Client: The target is the response regulator protein VraR from Chloroflexota: MSGQQQVSKLTGRELEVLYLIARGWDNRQIAAYLHVEIRTVKYHTTNIYSKLGVKSRSEAIVWAWKHRITQDNR

The starting antibody Fv, numbered sequentially along each chain, is: VH: QVQLQESGPGLVKPSETLSLTCTVSGGSISSLYWTWIRQPPGKGLEWIGYINDDGSTLYNPSLKSRVTISVDTSKSQFSLKLSSVTAADTAVYYCATSINRFLPPGGVMDVWGHGTTVTVSS VL: DIQMTQSPSSVSASVGDRVTITCRASQGISDFLAWYQQKPGKAPKLLIYAANKLESGVPSRFSGSGSGTDFTLTISSLQPEDFATYYCQQYRNRPITFGQGTKVEIK

The predicted pose of the binder on its target:
């Protein structure tokens, strides 16, 4: 399954949230960074999990590192 | 492949509104964040703000009450309006975006326009 | 706001020299640090992101190091085309902020 195809389904905000999740940020840190409420971040994470076919934050983190959706291209 | 070009009046009178357009070519509007940056003569770079593809904006607090960034996806364009300009707003204005997947959107700009000089003359 | 302070403000060096530019953040920014090159009359060009990751197409003589508050851009063997002003930029916090620049002059 191509990570490119799954990433293309993400909105810009969802992709930004995924990058921050992969860096170990919690929802409060992400909300402050994006200047949105924590519930908005939770809405985005739910959509990310659905679009990537993962069931948890831990799985989303693993997915992001496996598919190099991080600043670290290694 | 993706190319950006700024356009707009080079001379603006004090107290008026500066209005610039950035035209996107050489690819689709698939970039997720559209950023304006300016550089006063002989000075460094100042981030103005961005708009993403869902219309959410974030502006530099130093400018926030005077800035509007908008997008027209049908024309592959996004724009900057800066109201109530003074001589301090004289600068080269750049539009920029990120297309590198290894970067969080809105953080780092790997594609820049050529810049357009705006002079605020009293 | 996170202030970015570069040093030196300018350097004059010969072709082949090793050039080092430093950038200091007013608070920790982890590795959320980029370096740009700007030639006169041109837009900035991204060289390095994530403190030490080289952007595609950038010559390997450019390298970055650092984390937290102290960062370094190194040009291992200066070339004539490296005459430019170099800027660091943090993207850990909004607003995004840049250093004041370091002008590299080639003798």
């Amino acid at each position: 399954m191509s990570g490119q195809q799954q990433v293309s389904k993400l909105t810009g905000r969802e992709l930004e949230v995924l990058y921050l999740i992969a860096r170990g940020w919690d929802n409060r840190q992400i909300a402050a960074y994006l200047h949105v409420e924590i519930r908005t971040v939770k809405y985005h994470t739910t959509n990310i999990y659905s679009k990537l076919g993962v069931k948890s934050r831990s799985e989303a983190i693993v997915w992001a590192w496996k598919h190099r959706i991080t600043q670290d291209n290694r | 492949q993706v190319q950006l070009q700024e356009s707009g009046p080079g001379l603006v009178k004090p107290s008026e509104t500066l209005s610039l357009t950035c035209t996107v070519s050489g690819g689709s509007i698939s970039s997720l964040y559209w950023t304006w940056i300016r550089q006063p003569p002989g000075k460094g770079l100042e981030w103005i703000g961005y708009i993403n593809d869902d219309g959410s904006t974030l502006y530099n607090p130093s400018l926030k009450s005077r800035v509007t960034i908008s997008v027209d996806t049908s024309k592959s364009q996004f724009s900057l309006k800066l109201s109530s300009v003074t001589a301090a707003d004289t600068a080269v204005y750049y539009c920029a975006t990120s297309i590198n997947r290894f970067l969080p959107p809105g953080g780092v700009m790997d594609v820049w326009g050529h810049g357009t000089t705006v002079t605020v003359s009293s | 706001d996170i202030q970015m302070t570069q040093s030196p403000s300018s350097v004059s060096a010969s072709v082949g020299d090793r050039v080092t530019i430093t950038c200091r953040a007013s608070q920790g920014i982890s590795d959320f640090l980029a370096w740009y090159q700007q030639k006169p009359g041109k837009a900035p060009k991204l060289l390095i992101y994530a403190a030490n990751k080289l952007e595609s197409g950038v010559p390997s003589r450019f390298s970055g190091s650092g984390s937290g508050t102290d960062f370094t851009l190194t040009i291992s063997s200066l070339q004539p085309e490296d005459f430019a002003t170099y800027y660091c930029q943090q993207y850990r916090n909004r607003p995004i902020t840049f250093g004041q620049g370091t002008k590299v002059e080639i003798k």

How does it sit?

Consultant: Every structure and binding outcome here is computed, not measured. Heavy-chain loops cover target G12, R13, L15, E16 and Y19. The light chain meets target R23, W25 and Y33, and reaches D72 and N73.

Client: Is heavy-chain D53→Y an upgrade?

Consultant: No, a predicted downgrade. This CDR-H2 aspartate only grazes target G12. The tyrosine design has no reliable pose, so the contacts leave the loss unexplained.

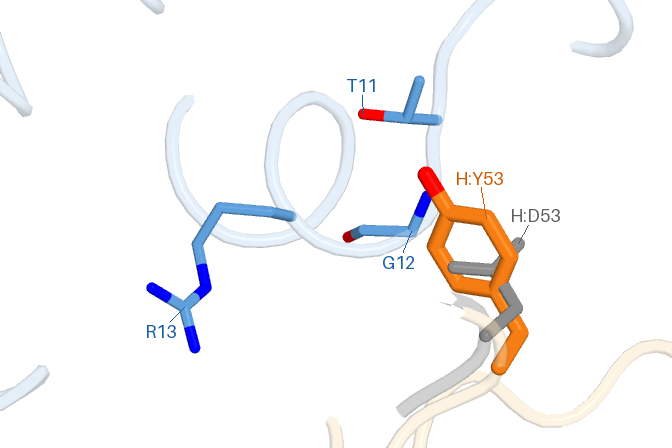
Heavy-chain D53→Y near target T11, G12 and R13, with the old side chain gray, the new orange and target residues blue. Here and below, any dashes link polar atoms that lie close in one sampled model; the text follows the consensus of the predictions, so the two can differ.

Client: Does light-chain Y91→P improve or worsen binding?

Consultant: It is predicted to worsen it. The backbone at this CDR-L3 position hydrogen-bonds to target Y33. Proline, which leaves the pose uncertain, may distort that backbone.

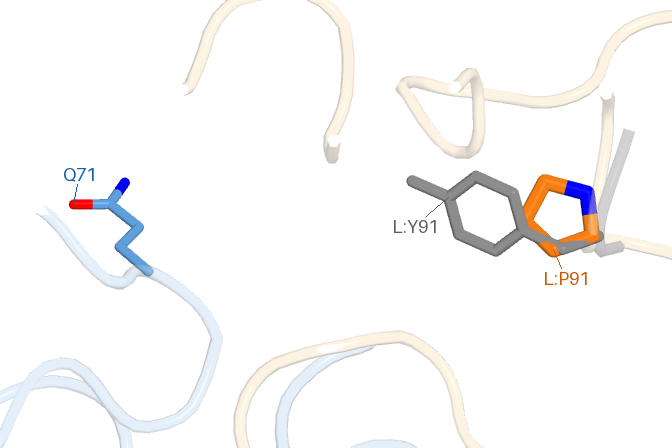
Light-chain Y91→P, shown with target Q71.

Client: Is heavy-chain P105→V bad news for binding?

Consultant: No, the prediction is good news, and this becomes the baseline. Proline rests against target L15 and E16, while valine keeps only L15. Elsewhere, heavy-chain R101 gains a hydrogen bond to target L10's backbone and light-chain F32 reaches target L20, although heavy-chain F102 leaves target R68. Removing proline may let CDR-H3 settle differently.

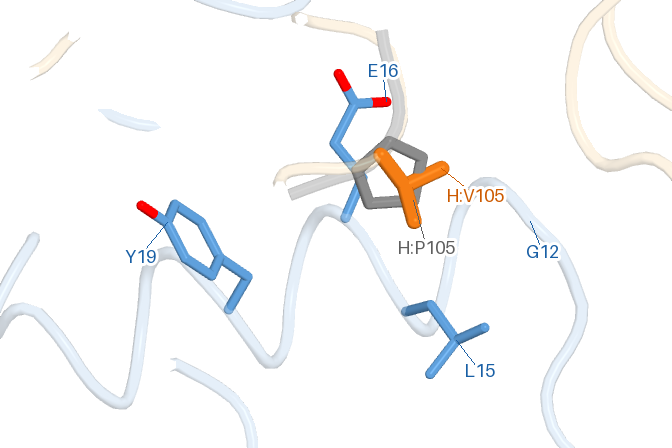
Heavy-chain P105→V with target G12, L15, E16 and Y19.

Client: What would you expect heavy-chain P104→R plus light-chain R94→W to do to binding strength?

Consultant: I expect they probably strengthen it, and both carry forward. Where proline brushed target Y19, the long arginine lies against that ring and hydrogen-bonds to target I69's backbone. Tryptophan keeps light-chain R94's packing against target Y33, but gives up its hydrogen bond there and its salt bridge to target E16. The pose shifts, and heavy-chain G106's backbone now bonds to that glutamate. Neither substitution can take sole credit.

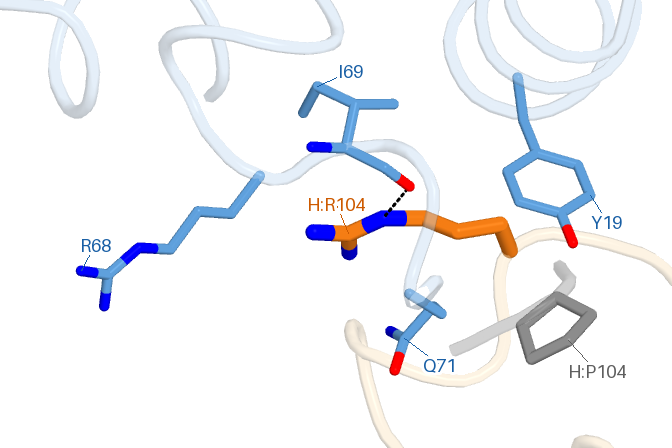
Heavy-chain P104→R with target Y19, R68, I69 and Q71.

Client: Would light-chain K53→W outcompete the baseline?

Consultant: No, it is predicted to lose heavily. This CDR-L2 lysine now only skims target D72 and N73. The tryptophan design cannot be placed reliably, and such light contacts do not explain the drop.

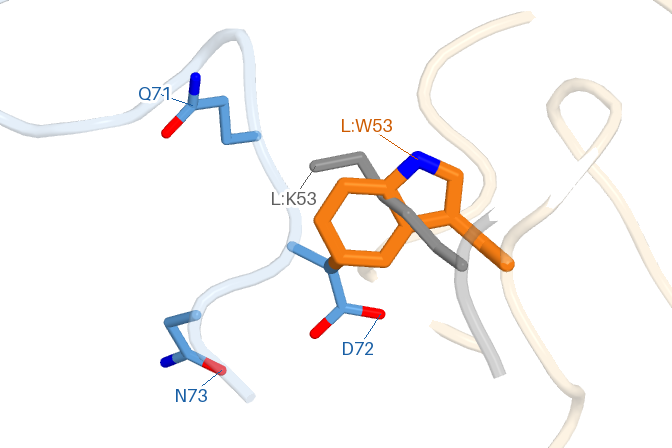
Light-chain K53→W with target Q71, D72 and N73.

Client: How does light-chain R92→Y affect recognition of the target?

Consultant: Predicted recognition suffers badly. Arginine lies against target W25, and tyrosine yields no dependable pose. The indole ring may prefer a flexible, positively charged partner.

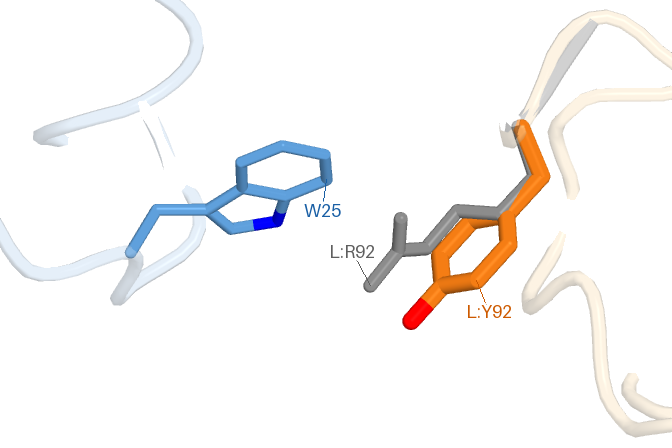
Light-chain R92→Y overlaid on the earlier pose, beside target W25.

Client: Is light-chain F32→W an upgrade?

Consultant: No, more of a predicted sidegrade, so phenylalanine stays. The larger ring trades target Y19 and R23 for L20, W25 and Y33. Heavy-chain R104 gains hydrogen bonds to the target backbone, while light-chain S30 loses its bond to target R23. These changes may cancel.

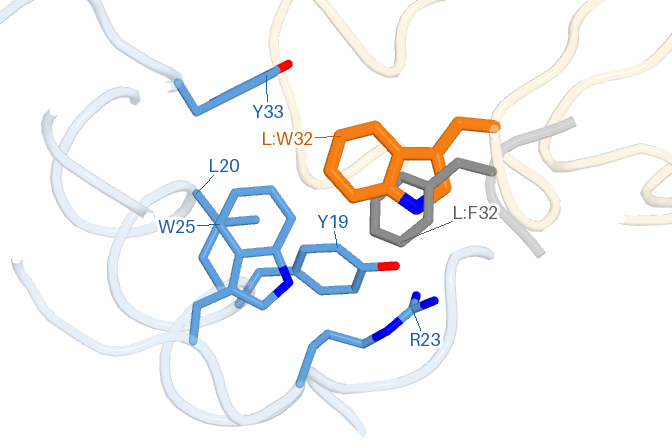
Light-chain F32→W among target Y19, L20, R23, W25 and Y33.

Client: Does heavy-chain Y33→N improve or worsen binding?

Consultant: It worsens modelled binding greatly. This CDR-H1 tyrosine hydrogen-bonds to target R13 and E16 and presses against the glutamate. Asparagine gives no trustworthy pose; although polar, it is probably too short to do the same.

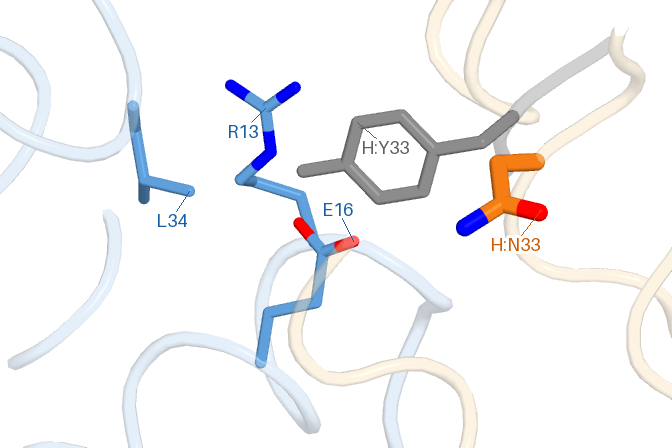
Heavy-chain Y33→N with target R13, E16 and L34.

Client: Are heavy-chain L32→W and F102→K together bad news?

Consultant: No, they are predicted good news and join the baseline. Tryptophan covers target G12 and R13 as leucine did, and lysine grazes target D72 where phenylalanine grazed Q71. The benefit may be indirect: heavy-chain R101 now bonds to the backbone of target V7 and L10 and leans on L15, though light-chain F32 loses target R23. This design does not separate the two substitutions.

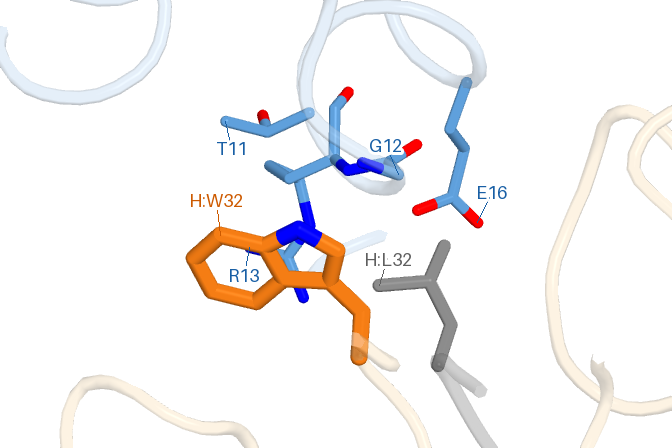
Heavy-chain L32→W with target T11, G12, R13 and E16.

Client: What would you expect from light-chain Y49→R plus Y91→A?

Consultant: Probably no change in predicted binding, so neither is kept. The framework arginine sits more closely against acidic target D72 than tyrosine did, but alanine loses the backbone hydrogen bond to target Y33. Heavy-chain R101 and R104 also leave target L15, so gains and losses plausibly balance.

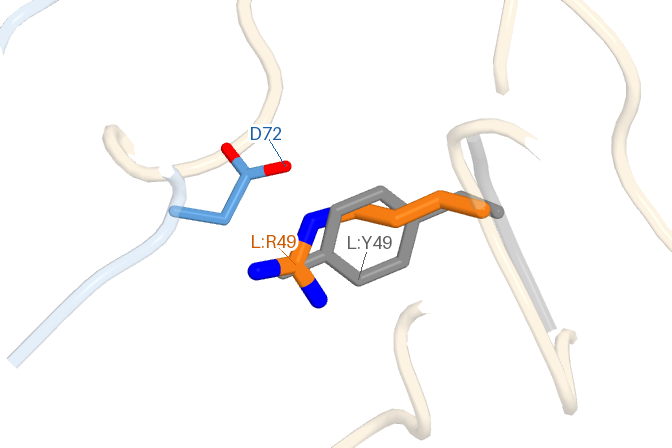
Light-chain Y49→R beside target D72.

Client: Would heavy-chain R104→P with light-chain R92→F outcompete the baseline?

Consultant: No, it is expected to lose by a wide margin, with no settled pose. Heavy-chain R104 touches target L15, Y19 and I69 and donates hydrogen bonds to the backbone of R68 and I69, which proline cannot do. The light-chain arginine against target W25 goes too, and either loss could matter.

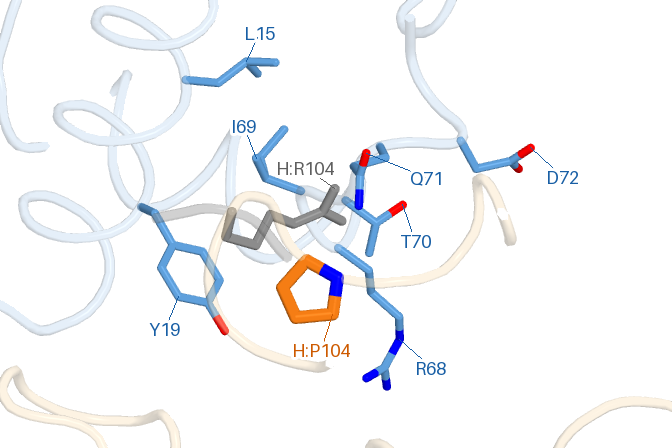
Heavy-chain R104→P with target L15, Y19 and R68 through D72.

Client: How do heavy-chain W32→L and light-chain R92→F affect recognition?

Consultant: Modelled recognition suffers sharply, and the pose is unresolved. In the baseline, the tryptophan covers target G12 and R13, and the arginine meets target W25. The earlier tyrosine result makes the arginine's removal the likelier cause.

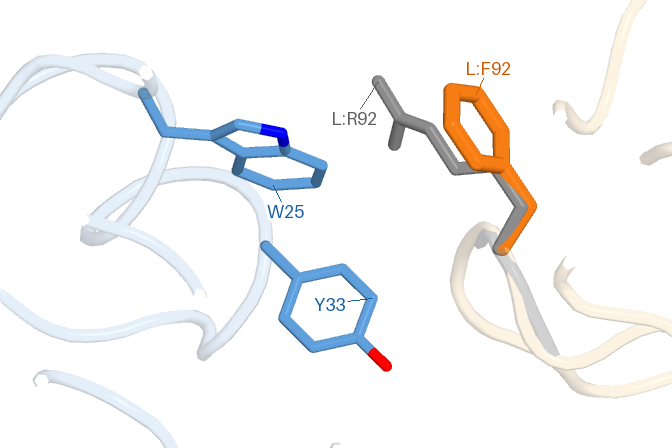
Light-chain R92→F overlaid on the earlier pose, with target W25 and Y33.

Client: Is heavy-chain I99→T plus light-chain K53→W an upgrade?

Consultant: Yes, a predicted upgrade, and the new baseline. Neither isoleucine nor threonine holds a lasting target contact. Lysine touched target D72 and bonded to its backbone, whereas the broad tryptophan spreads across T70, Q71 and D72. Heavy-chain R104 and G106 gain hydrogen bonds to target Q71 and Y33, respectively. This tryptophan fared badly alone earlier, so its value seems to depend on the threonine or the intervening substitutions.

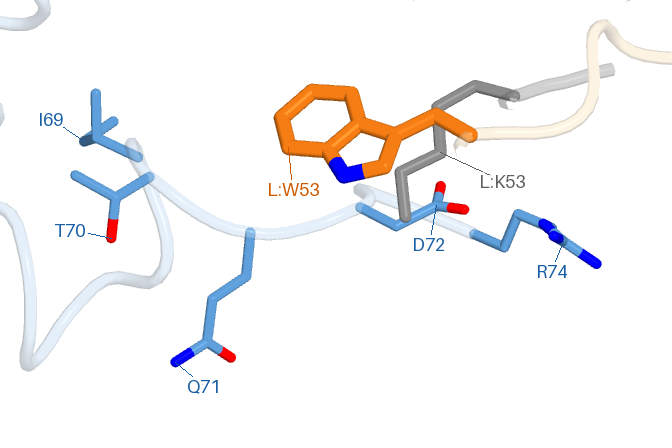
Light-chain K53→W with target I69 through D72 and R74.

Client: Does heavy-chain W32→L alone improve or worsen binding?

Consultant: It improves predicted binding and is kept. Both side chains rest against target R13, and heavy-chain G106 loses its bond to target Y33, so the contacts do not explain the gain. The result further implicates light-chain R92→F in their earlier pairing.

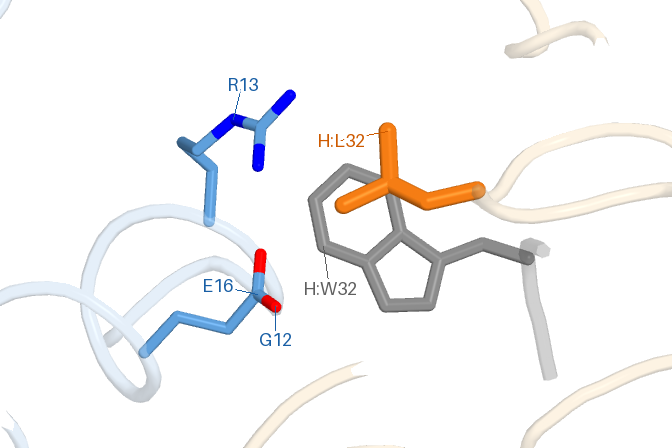
Heavy-chain W32→L with target G12, R13 and E16.

Client: Is light-chain R92→S bad news?

Consultant: Yes, it is bad news for predicted binding, so arginine stays. Serine only brushes target W25 and Y33, and is probably too short to lie along the indole as arginine does.

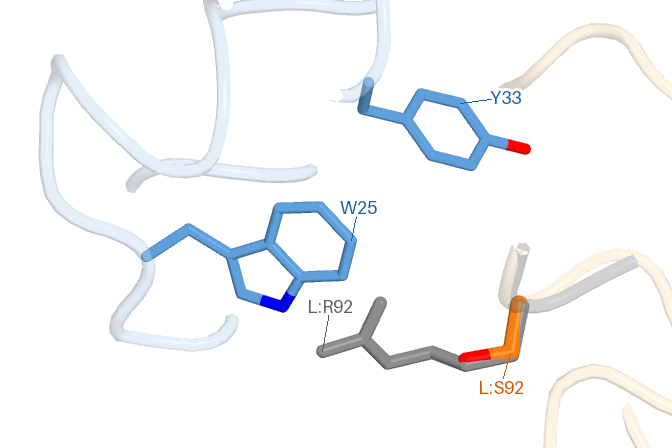
Light-chain R92→S with target W25 and Y33.

Client: Which design is best overall?

Consultant: The one with heavy-chain I99→T, F102→K, P104→R and P105→V, plus light-chain K53→W and R94→W. It has a confidently modelled interface and is predicted to bind far better than the start: VH: QVQLQESGPGLVKPSETLSLTCTVSGGSISSLYWTWIRQPPGKGLEWIGYINDDGSTLYNPSLKSRVTISVDTSKSQFSLKLSSVTAADTAVYYCATSTNRKLRVGGVMDVWGHGTTVTVSS VL: DIQMTQSPSSVSASVGDRVTITCRASQGISDFLAWYQQKPGKAPKLLIYAANWLESGVPSRFSGSGSGTDFTLTISSLQPEDFATYYCQQYRNWPITFGQGTKVEIK

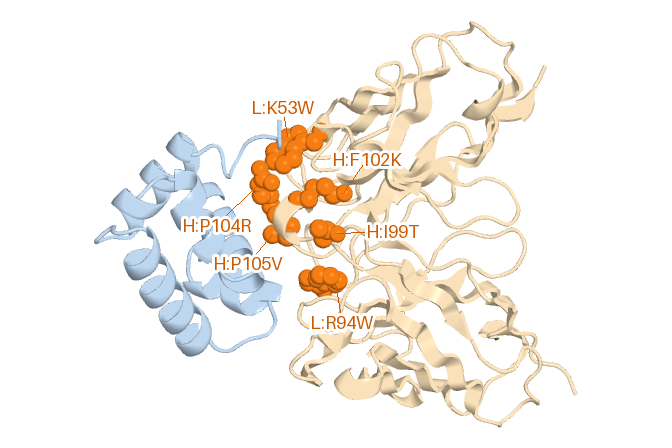
The final complex, with the target pale blue, the binder pale orange and side chains that differ from the start as orange spheres.

Client: What does this target want from a binder?

Consultant: In the heavy chain, the predictions favor tyrosine at 33 for hydrogen bonds to target R13 and E16, with leucine rather than tryptophan at 32. Long arginines at 101 and 104 bond to the target backbone, the first at V7 and L10, the second at I69 and Q71. A compact valine at 105 fits against target E16, Y19 and L20.

In the light chain, they favor arginine at 92 against target W25. The best design also pairs acidic D31 with target R23, and sets aromatic rings at 32 against target Y19, L20 and W25, and at 94 against target Y33 and H35. Tryptophan at 53 suits target T70 through D72, but only in some backgrounds.

The predictions argue against aromatic residues or serine at light-chain 92, proline at light-chain 91, asparagine at heavy-chain 33 and tyrosine at heavy-chain 53.